The target is a group-specific protein from Bacillales, possibly a single domain of it: MFHPTVFDNIKIAFENQIYDYDNLDGILTVTDRADLLNLALMSREFSLSFKLAGSRNVTSQVVLLSSVKELGDEILEMPGSDPGCVLVLRFYMEIQNVNGQCAAAQQILNSVWGPDFQPVQSLSYRYGQEGDTYNNCIELKFNRQITEEQMEDIPNLLKFLLQSAEELEDIY

The starting binder is a 76-residue minibinder: DEEEEDEEEEEELLEFLREEVDEKDEEVEELLEEFVRNFRIYRKNNGENYTFEQFARIIKYLIRLIMERREEEEER

This is the structural model for those sequences.
């Protein structure tokens, strides 16, 4: 008999809430899902991507990561272990005014998430493309792992994520 | 010489894993070989040091996870 891990329980909590927002409330649409097992690293990655209703530019993503260390320690029931997962939030958008739009995005995310979270923005463009359009990937990485003790915080975390996505849409 | 020692470790791990798996079917054996081939990469990249028995338990769990997900996909 297969028993769910901390990773599985946290994944299900995010899925249930996000799919309820899609199916019941209609405030977002799920656009992509990945649930991966990396055989070489023995690691797991789950991601769920979505857009707010009426979205023009911003895709939001929740990412849950577990390394072989976290997974193995739980499977082996290692003494003193506190099984958890790495949580990463991402926002994807297309921008044209790097200095203005990236600064506005930084202020929005610093305001919503506070000074303990440092958004990192990574810009990319296709070599040879015409115009000054960039793809911006904004990553919020939490400085500690999420455990089952923090599962009750997931609904509030998602409210902040939705607020972030809504405010980011205004700077396009 | 380092490559030869790695190959011997891979063979020992594979043999040990086959003793730990209750069910012998072709898909499980292919997964075992895949994990064993990746064992060197894992040690190099992660630096974690579990015993062979501990690795076998982790690999057994991952194989069951993979097989269970494949069964769910076939039922759909």
């Amino acid at each position: 008999m297969f028993h769910p891990t901390v990773f599985d329980n946290i994944k299900i909590a995010f899925e249930n809430q996000i799919y309820d927002y899609d199916n019941l409330d209609g405030i977002l649409t799920v656009t992509d899902r990945a649930d991966l097992l990396n055989l070489a690293l023995m690691s797991r990655e789950f991601s769920l991507s979505f857009k707010l209703a009426g979205s023009r530019n911003v895709t939001s993503q929740v990412v849950l990561l577990s390394s072989v260390k976290e997974l193995g320690d739980e499977i082996l029931e290692m003494p003193g272990s506190d099984p958890g997962c790495v949580l990463v939030l991402r926002f994807y958008m297309e921008i044209q005014n790097v200095n203005g739009q990236c600064a506005a995005a930084q202020q929005i995310l610093n305001s919503v998430w506070g000074p303990d979270f440092q958004p990192v923005q990574s810009l990319s463009y296709r070599y040879g493309q015409e115009g000054d359009t960039y793809n911006n990937c904004i990553e919020l990485k939490f400085n500690r792992q999420i455990t089952e003790e923090q599962m009750e915080d997931i609904p509030n975390l998602l409210k902040f994520l939705l607020q972030s996505a809504e405010e980011l849409e205004d700077i396009y | 010489d380092e490559e030869e020692e790695d190959e011997e470790e891979e063979e020992e791990l594979l043999e040990f894993l086959r003793e730990e798996v209750d069910e012998k079917d072709e898909e499980v054996e292919e997964l075992l070989e895949e994990f064993v081939r990746n064992f060197r990469i894992y040690r190099k990249n992660n630096g974690e040091n579990y015993t062979f028995e501990q690795f076998a338990r982790i690999i057994k769990y991952l194989i069951r996870l993979i097989m269970e997900r494949r069964e769910e996909e076939e039922e759909r």

The site spans a target loop (L39, A40, L41), nearby strand residues (D35, L37, M42, R44), a helical stretch from V68 to L76, and the N-terminal F2, H3 and T5. The binder meets it with helices 2 and 3 and the loop between them. All structures and binding effects here are computed, not measured.

Each step mutates the binder and compares the variant with the parent sequence, the best design up to that point.

## Step 1: Helix 2 and the loop

How would F35M/I41D/E48D/Y50D change the predicted interaction with the target?

Result: It would weaken it greatly, leaving no reliable model of the complex. In the parent sequence, binder F35 rests on target L39 and M42, while binder Y50 covers target G72 and L76 and hydrogen bonds to D73. Aspartate at 50 would remove that ring and bring negative charge near an acid. This is a plausible cause, but the four mutations cannot be separated.

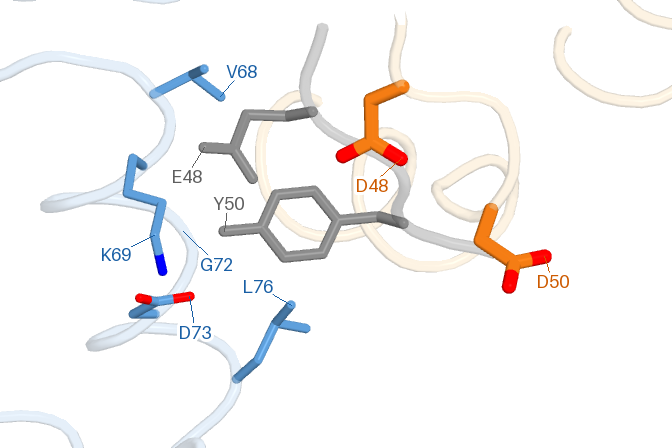
Y50D and E48D laid onto the parent's pose near target K69, G72, D73 and L76, with old side chains gray, new ones orange and target residues blue. These views use one predicted model apiece and draw its polar contacts as dashes; the text follows the consensus of the predictions, so the two can differ.

## Step 2: Positions 34, 61, 64 and 65

Does E34W/Y61E/R64K/L65Q weaken or strengthen binding to the target?

Result: Neither; predicted binding is about steady. On helix 3, binder E61 trades the tyrosine's contacts with target F2 and T5 for L71, keeping I75, and binder Q65 loses the leucine's packing on target F2 and R44. Meanwhile binder W34 adds target A40, and binder K64 hydrogen bonds to the target's H3 backbone. Gains and losses may cancel. The parent sequence stays.

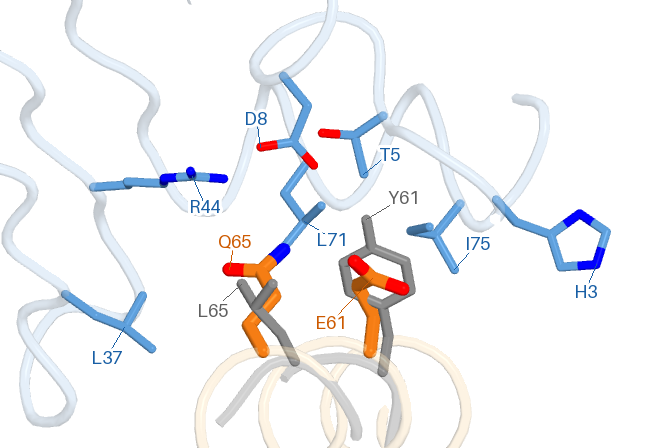
Y61E and L65Q with target H3, T5, L37, R44, L71 and I75.

## Step 3: Position 61

If the Y61F variant were made, would it lose grip on the target?

Result: No, its predicted grip stays about the same. The ring still lies on target T5 and I75, though no longer on F2, and binder L62 picks up target L71. The hydroxyl appears dispensable here, but the mutation is not kept.

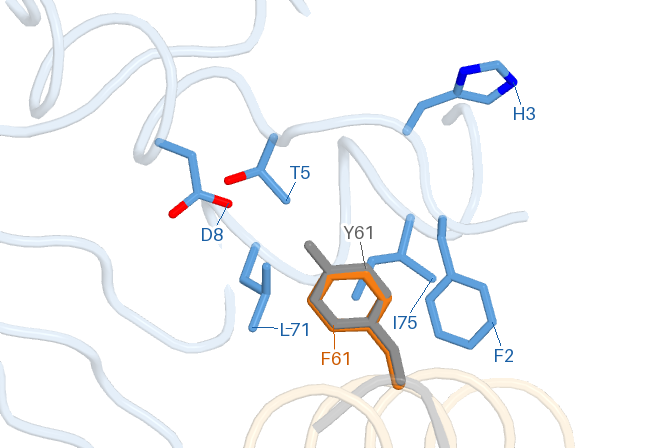
Y61F with target F2, H3, T5 and I75.

## Step 4: Position 62

How would L62K change the interaction with the target?

Result: It is predicted to weaken it, and the variant's placement becomes uncertain. Binder L62, on helix 3, sits against target L37 and M42. Lysine would put a charge on this nonpolar patch, where shedding its water is probably costly. The leucine stays.

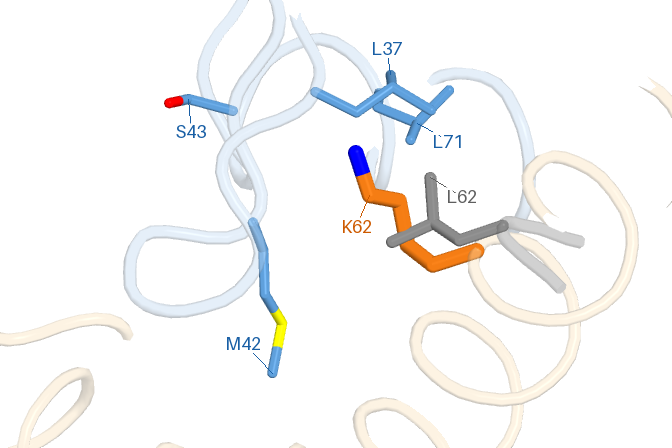
L62K with target L37, M42, S43 and L71.

## Step 5: Positions 30, 42, 49 and 57

Does E30A/Y42A/N49K/R57K weaken or strengthen predicted binding?

Result: It strengthens it, and this variant becomes the parent sequence. Binder Y42, on helix 2, leans on target V68. Alanine there instead nestles against target L41 and M42 and makes a backbone-to-backbone hydrogen bond with A40. Binder I41 gains target A40, and binder F55 gains target M42.

Binder K57 keeps the arginine's contact with target L76, while positions 30 and 49 make no consistent contact. A smaller residue at 42 may let helix 2 settle closer, although its effect is not isolated.

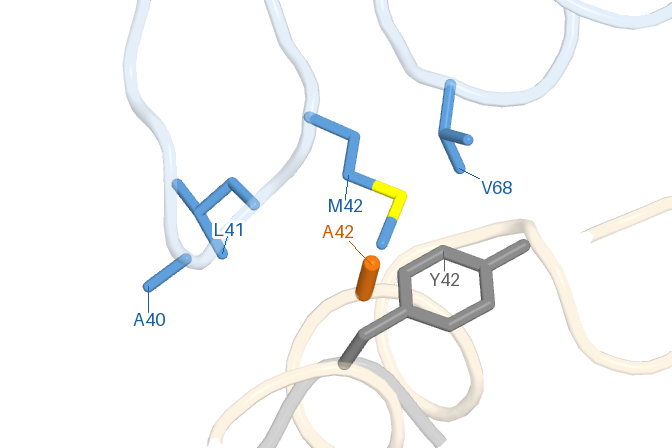
Y42A with target A40, L41, M42 and V68.

## Step 6: Position 62 again

If the L62Y variant were made, would it lose grip on the target?

Result: Yes, its grip is expected to loosen. The tyrosine hydrogen bonds to the target's M42 backbone and still touches M42 and L71, but gives up L37. Binder residues 41 and 42 also lose their contacts with target A40, suggesting that the ring's bulk disturbs the seating of helix 2. An added hydrogen bond need not improve a design, and L62 stays.

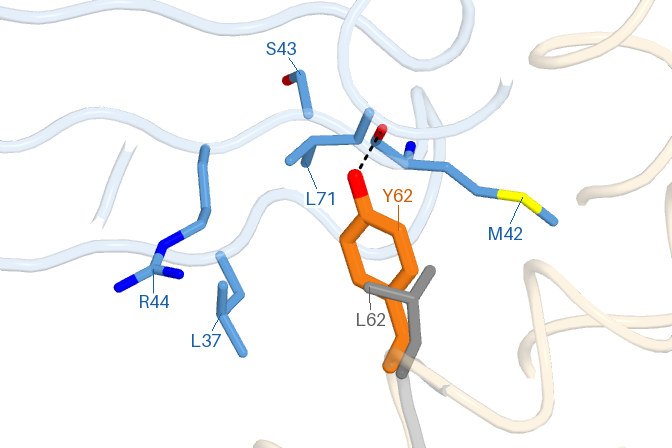
L62Y with target L37, M42, R44 and L71.

## Step 7: Positions 39, 42, 66 and 69

How would F39Y/A42E/I66V/R69N change the predicted interaction?

Result: It would weaken it sharply, with no dependable pose. Glutamate would put bulk and charge where binder A42 fits against the target loop. Valine shortens the side chain that meets target L37, and asparagine cannot form binder R69's salt bridge with target D35. Any of these could contribute, and none is kept.

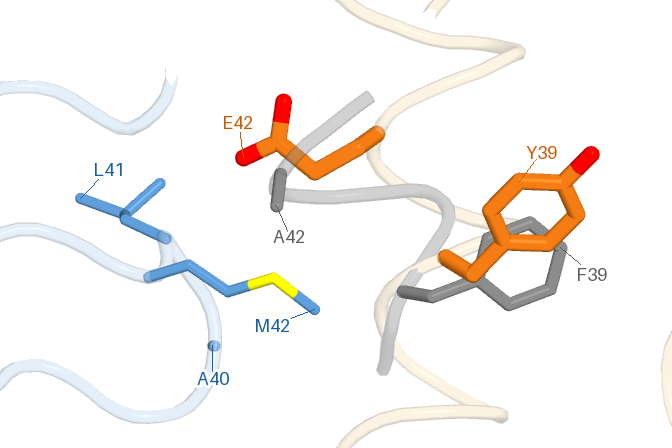
A42E and F39Y laid onto the parent's pose beside target A40, L41 and M42.

## Step 8: Positions 42, 50, 54 and 68

Does A42V/Y50N/Q54H/E68T weaken or strengthen binding?

Result: It weakens predicted binding greatly, so the parent sequence stands. Binder V42 reaches target V68 but lacks the backbone bond to A40. Binder N50 keeps none of the tyrosine's contacts with target K69, G72, D73 and L76. Binder H54 still meets target L76, while binder T68 only grazes target F2. The losses at 42 and 50 are the likeliest causes.

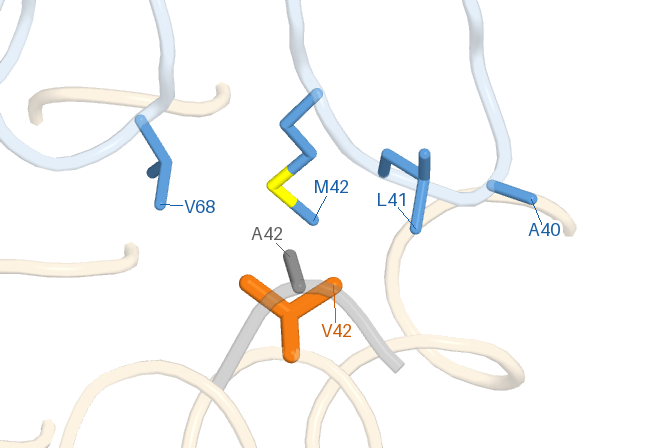
A42V with target A40, L41, M42 and V68.

## Step 9: Positions 34, 42, 55 and 62

If the E34N/A42L/F55I/L62V variant were made, would it lose grip?

Result: Yes, its modelled grip loosens a great deal. Binder L42, like valine, touches target V68 and lacks the bond to A40. The smaller binder residues I55 and V62 fall away from target M42, and binder N34 only brushes target L39. Poorer packing around the methionine probably contributes. The variant is dropped.

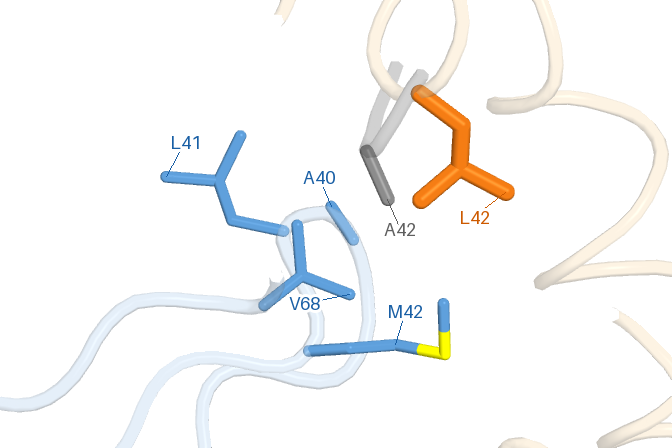
A42L with target A40, L41, M42 and V68.

## Step 10: Position 66

How would I66G change the interaction with the target?

Result: It is predicted to weaken it severely, and no trustworthy pose emerges. Glycine removes the side chain that covers target L37, and its flexibility may also destabilize helix 3. Either effect could explain why this single mutation costs so much. Binder I66 stays.

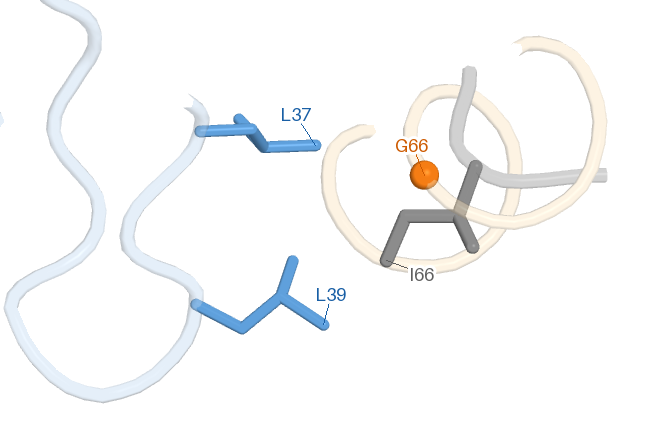
I66G with target L37 and L39.

## Step 11: Position 64

Does R64D weaken or strengthen predicted binding?

Result: It strengthens it, and R64D joins the parent sequence. The arginine, on helix 3, lies against target F2, whereas aspartate scarcely reaches it. No new contact explains the gain. Reversing the charge might suit neighboring binder residues such as K60, but that is conjecture.

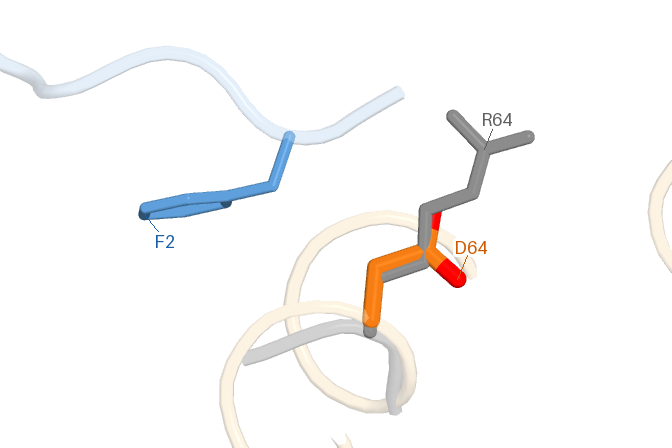
R64D beside target F2.

## Step 12: Position 39

If the F39W variant were made, would it lose grip on the target?

Result: Yes, its grip is predicted to loosen, so binder F39 stays. Both rings only skim target M42, and the contacts do not account for the difference. The larger tryptophan may fit less well within the binder itself.

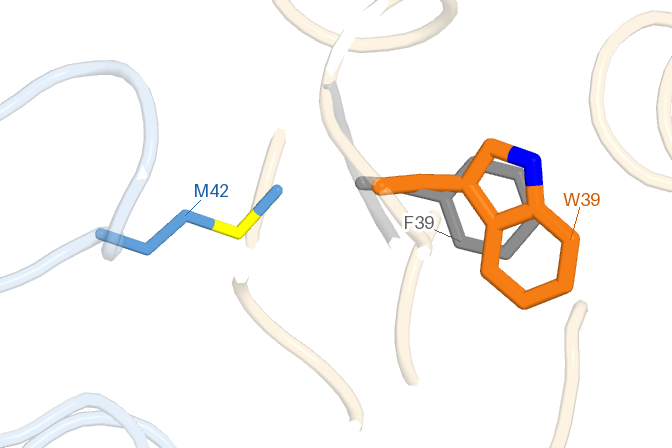
F39W beside target M42.

## Step 13: Position 46

How would N46A change the predicted interaction?

Result: It likely wouldn't change it. Binder N46, on helix 2, only brushes target S67, V68 and K69, and alanine still brushes the latter two. Binder K49 is no longer close to the like-charged target K69, but binder N45 and Y50 each lose a packing contact. The parent sequence is unchanged.

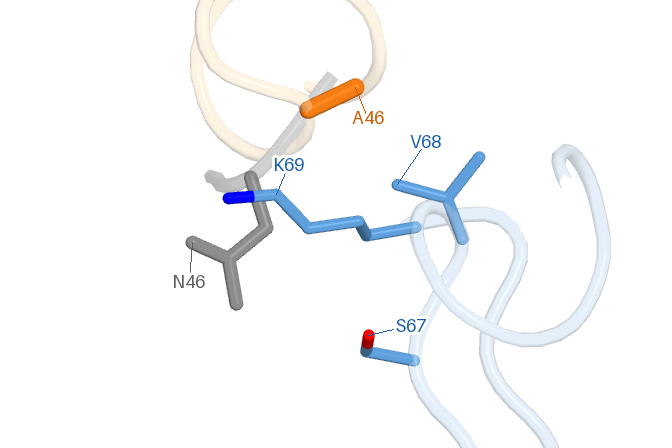
N46A with target S67, V68 and K69.

## Step 14: Positions 1, 23, 45 and 46

Does D1S/E23D/N45A/N46A weaken or strengthen binding?

Result: It strengthens predicted binding, and all four mutations are carried forward. Binder positions 1 and 23 make no lasting target contact. Binder A45 touches target L41 more lightly than asparagine does, and binder K49 again loses its closeness to target K69.

Because N46A alone is neutral, the gain appears to need at least one other mutation. The contacts offer no clear explanation, though alanine's preference for helices could help.

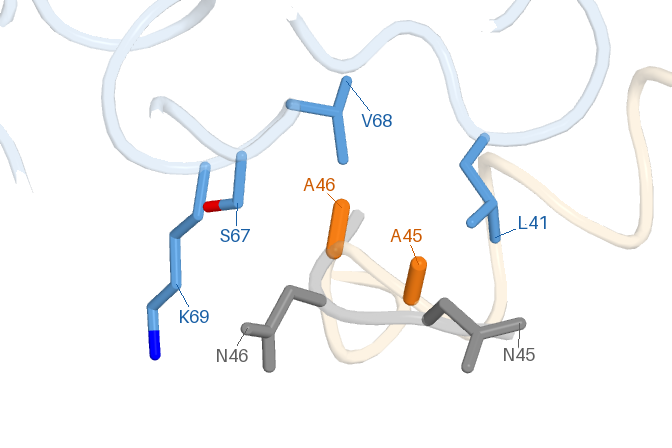
N45A and N46A with target L41, S67, V68 and K69.

## Step 15: Along helix 3

If the Y61G/L65F/E68M/R69Q variant were made, would it lose grip?

Result: Yes, its computed grip loosens. Binder G61 gives up packing on target F2, T5 and I75 and a hydrogen bond to the H3 backbone. Binder Q69 loses the salt bridge to target D35, and binder M68 hardly meets target F2. Binder F65 preserves the leucine's contacts, so the losses at 61 and 69 seem more likely culprits. The variant is set aside.

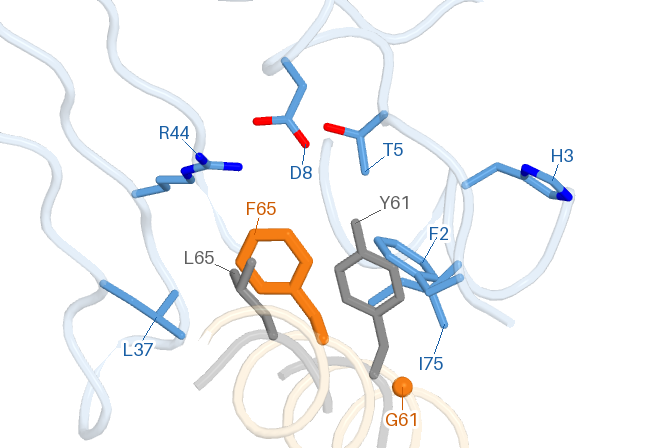
Y61G and L65F with target F2, H3, T5, R44 and I75.

## Step 16: Positions 31, 49, 50 and 65

How would L31S/K49E/Y50K/L65F change the predicted interaction?

Result: It would weaken it greatly, and the parent sequence remains. Binder K49, which forms a salt bridge with target D73 in the parent, loses it as glutamate. Binder K50 takes over that bridge, but sits near the positive target K69 and no longer covers G72.

Binder F65 adds target L37, while binder S31 loses a faint contact with target L39. The backbone bond to target A40 also disappears. A salt bridge seems a poor substitute for the tyrosine, though the mutations are not separated.

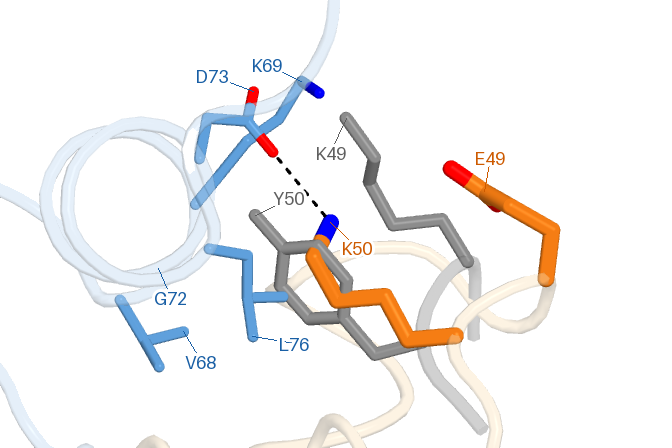
Y50K and K49E with target K69, G72, D73 and L76.

## Step 17: Positions 45, 49, 50 and 55

Does A45S/K49G/Y50F/F55L weaken or strengthen binding?

Result: It weakens predicted binding sharply, and none of it is kept. Binder F50 still packs along the target helix but makes no hydrogen bonds, and binder G49 has no salt bridge, so both polar links to target D73 are gone. Binder L55 loses target M42, and the backbone bond to A40 is lost too. Ring packing at 50 apparently cannot offset these combined losses.

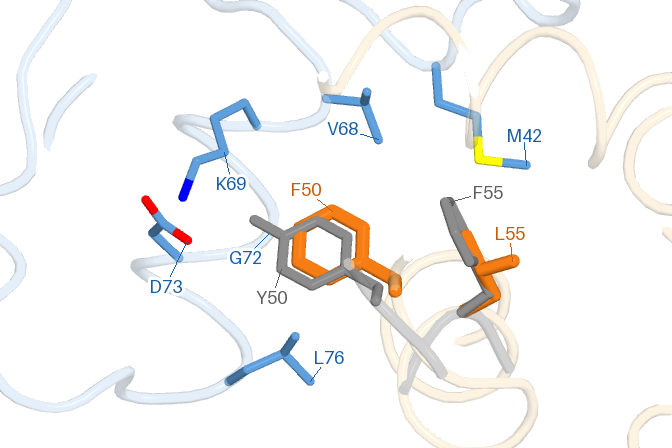
Y50F and F55L with target M42, V68, K69, G72, D73 and L76.

## What this target wants

The best design comes from step 14 and carries the mutations of steps 5, 11 and 14. It is predicted to bind far better than the start, with a confidently modelled interface.

Its sequence is: SEEEEDEEEEEELLEFLREEVDDKDEEVEALLEEFVRNFRIARKAAGEKYTFEQFAKIIKYLIDLIMERREEEEER

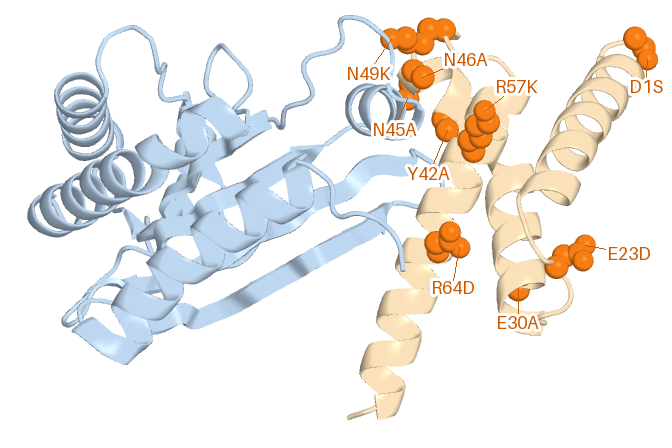
The final complex, with the target pale blue, the binder pale orange and side chains that differ from the start shown as orange spheres.

The predictions favor nonpolar cover for target L37, L39 and M42, supplied by binder F35, F55, I59, L62 and I66. Single mutations give the clearest evidence: leucine is preferred over lysine or tyrosine at 62, isoleucine over glycine at 66, phenylalanine over tryptophan at 39, and aspartate over arginine at 64.

Grouped mutations suggest a small residue at binder position 42, allowing the backbone bond to target A40, and tyrosine at 50, which both packs on the target helix and hydrogen bonds to D73. Binder I58 adds cover for target G72 and L76. The best design also pairs binder K49 with target D73 and binder R69 with target D35, and has alanines at 45 and 46. Binder position 61 is more tolerant, accepting phenylalanine and, alongside other mutations, glutamate.

The predictions argue against charge or extra bulk on the nonpolar patch, larger residues at 42, glycine at the contact positions of helix 3, and stripping away the binder's partners for target D73.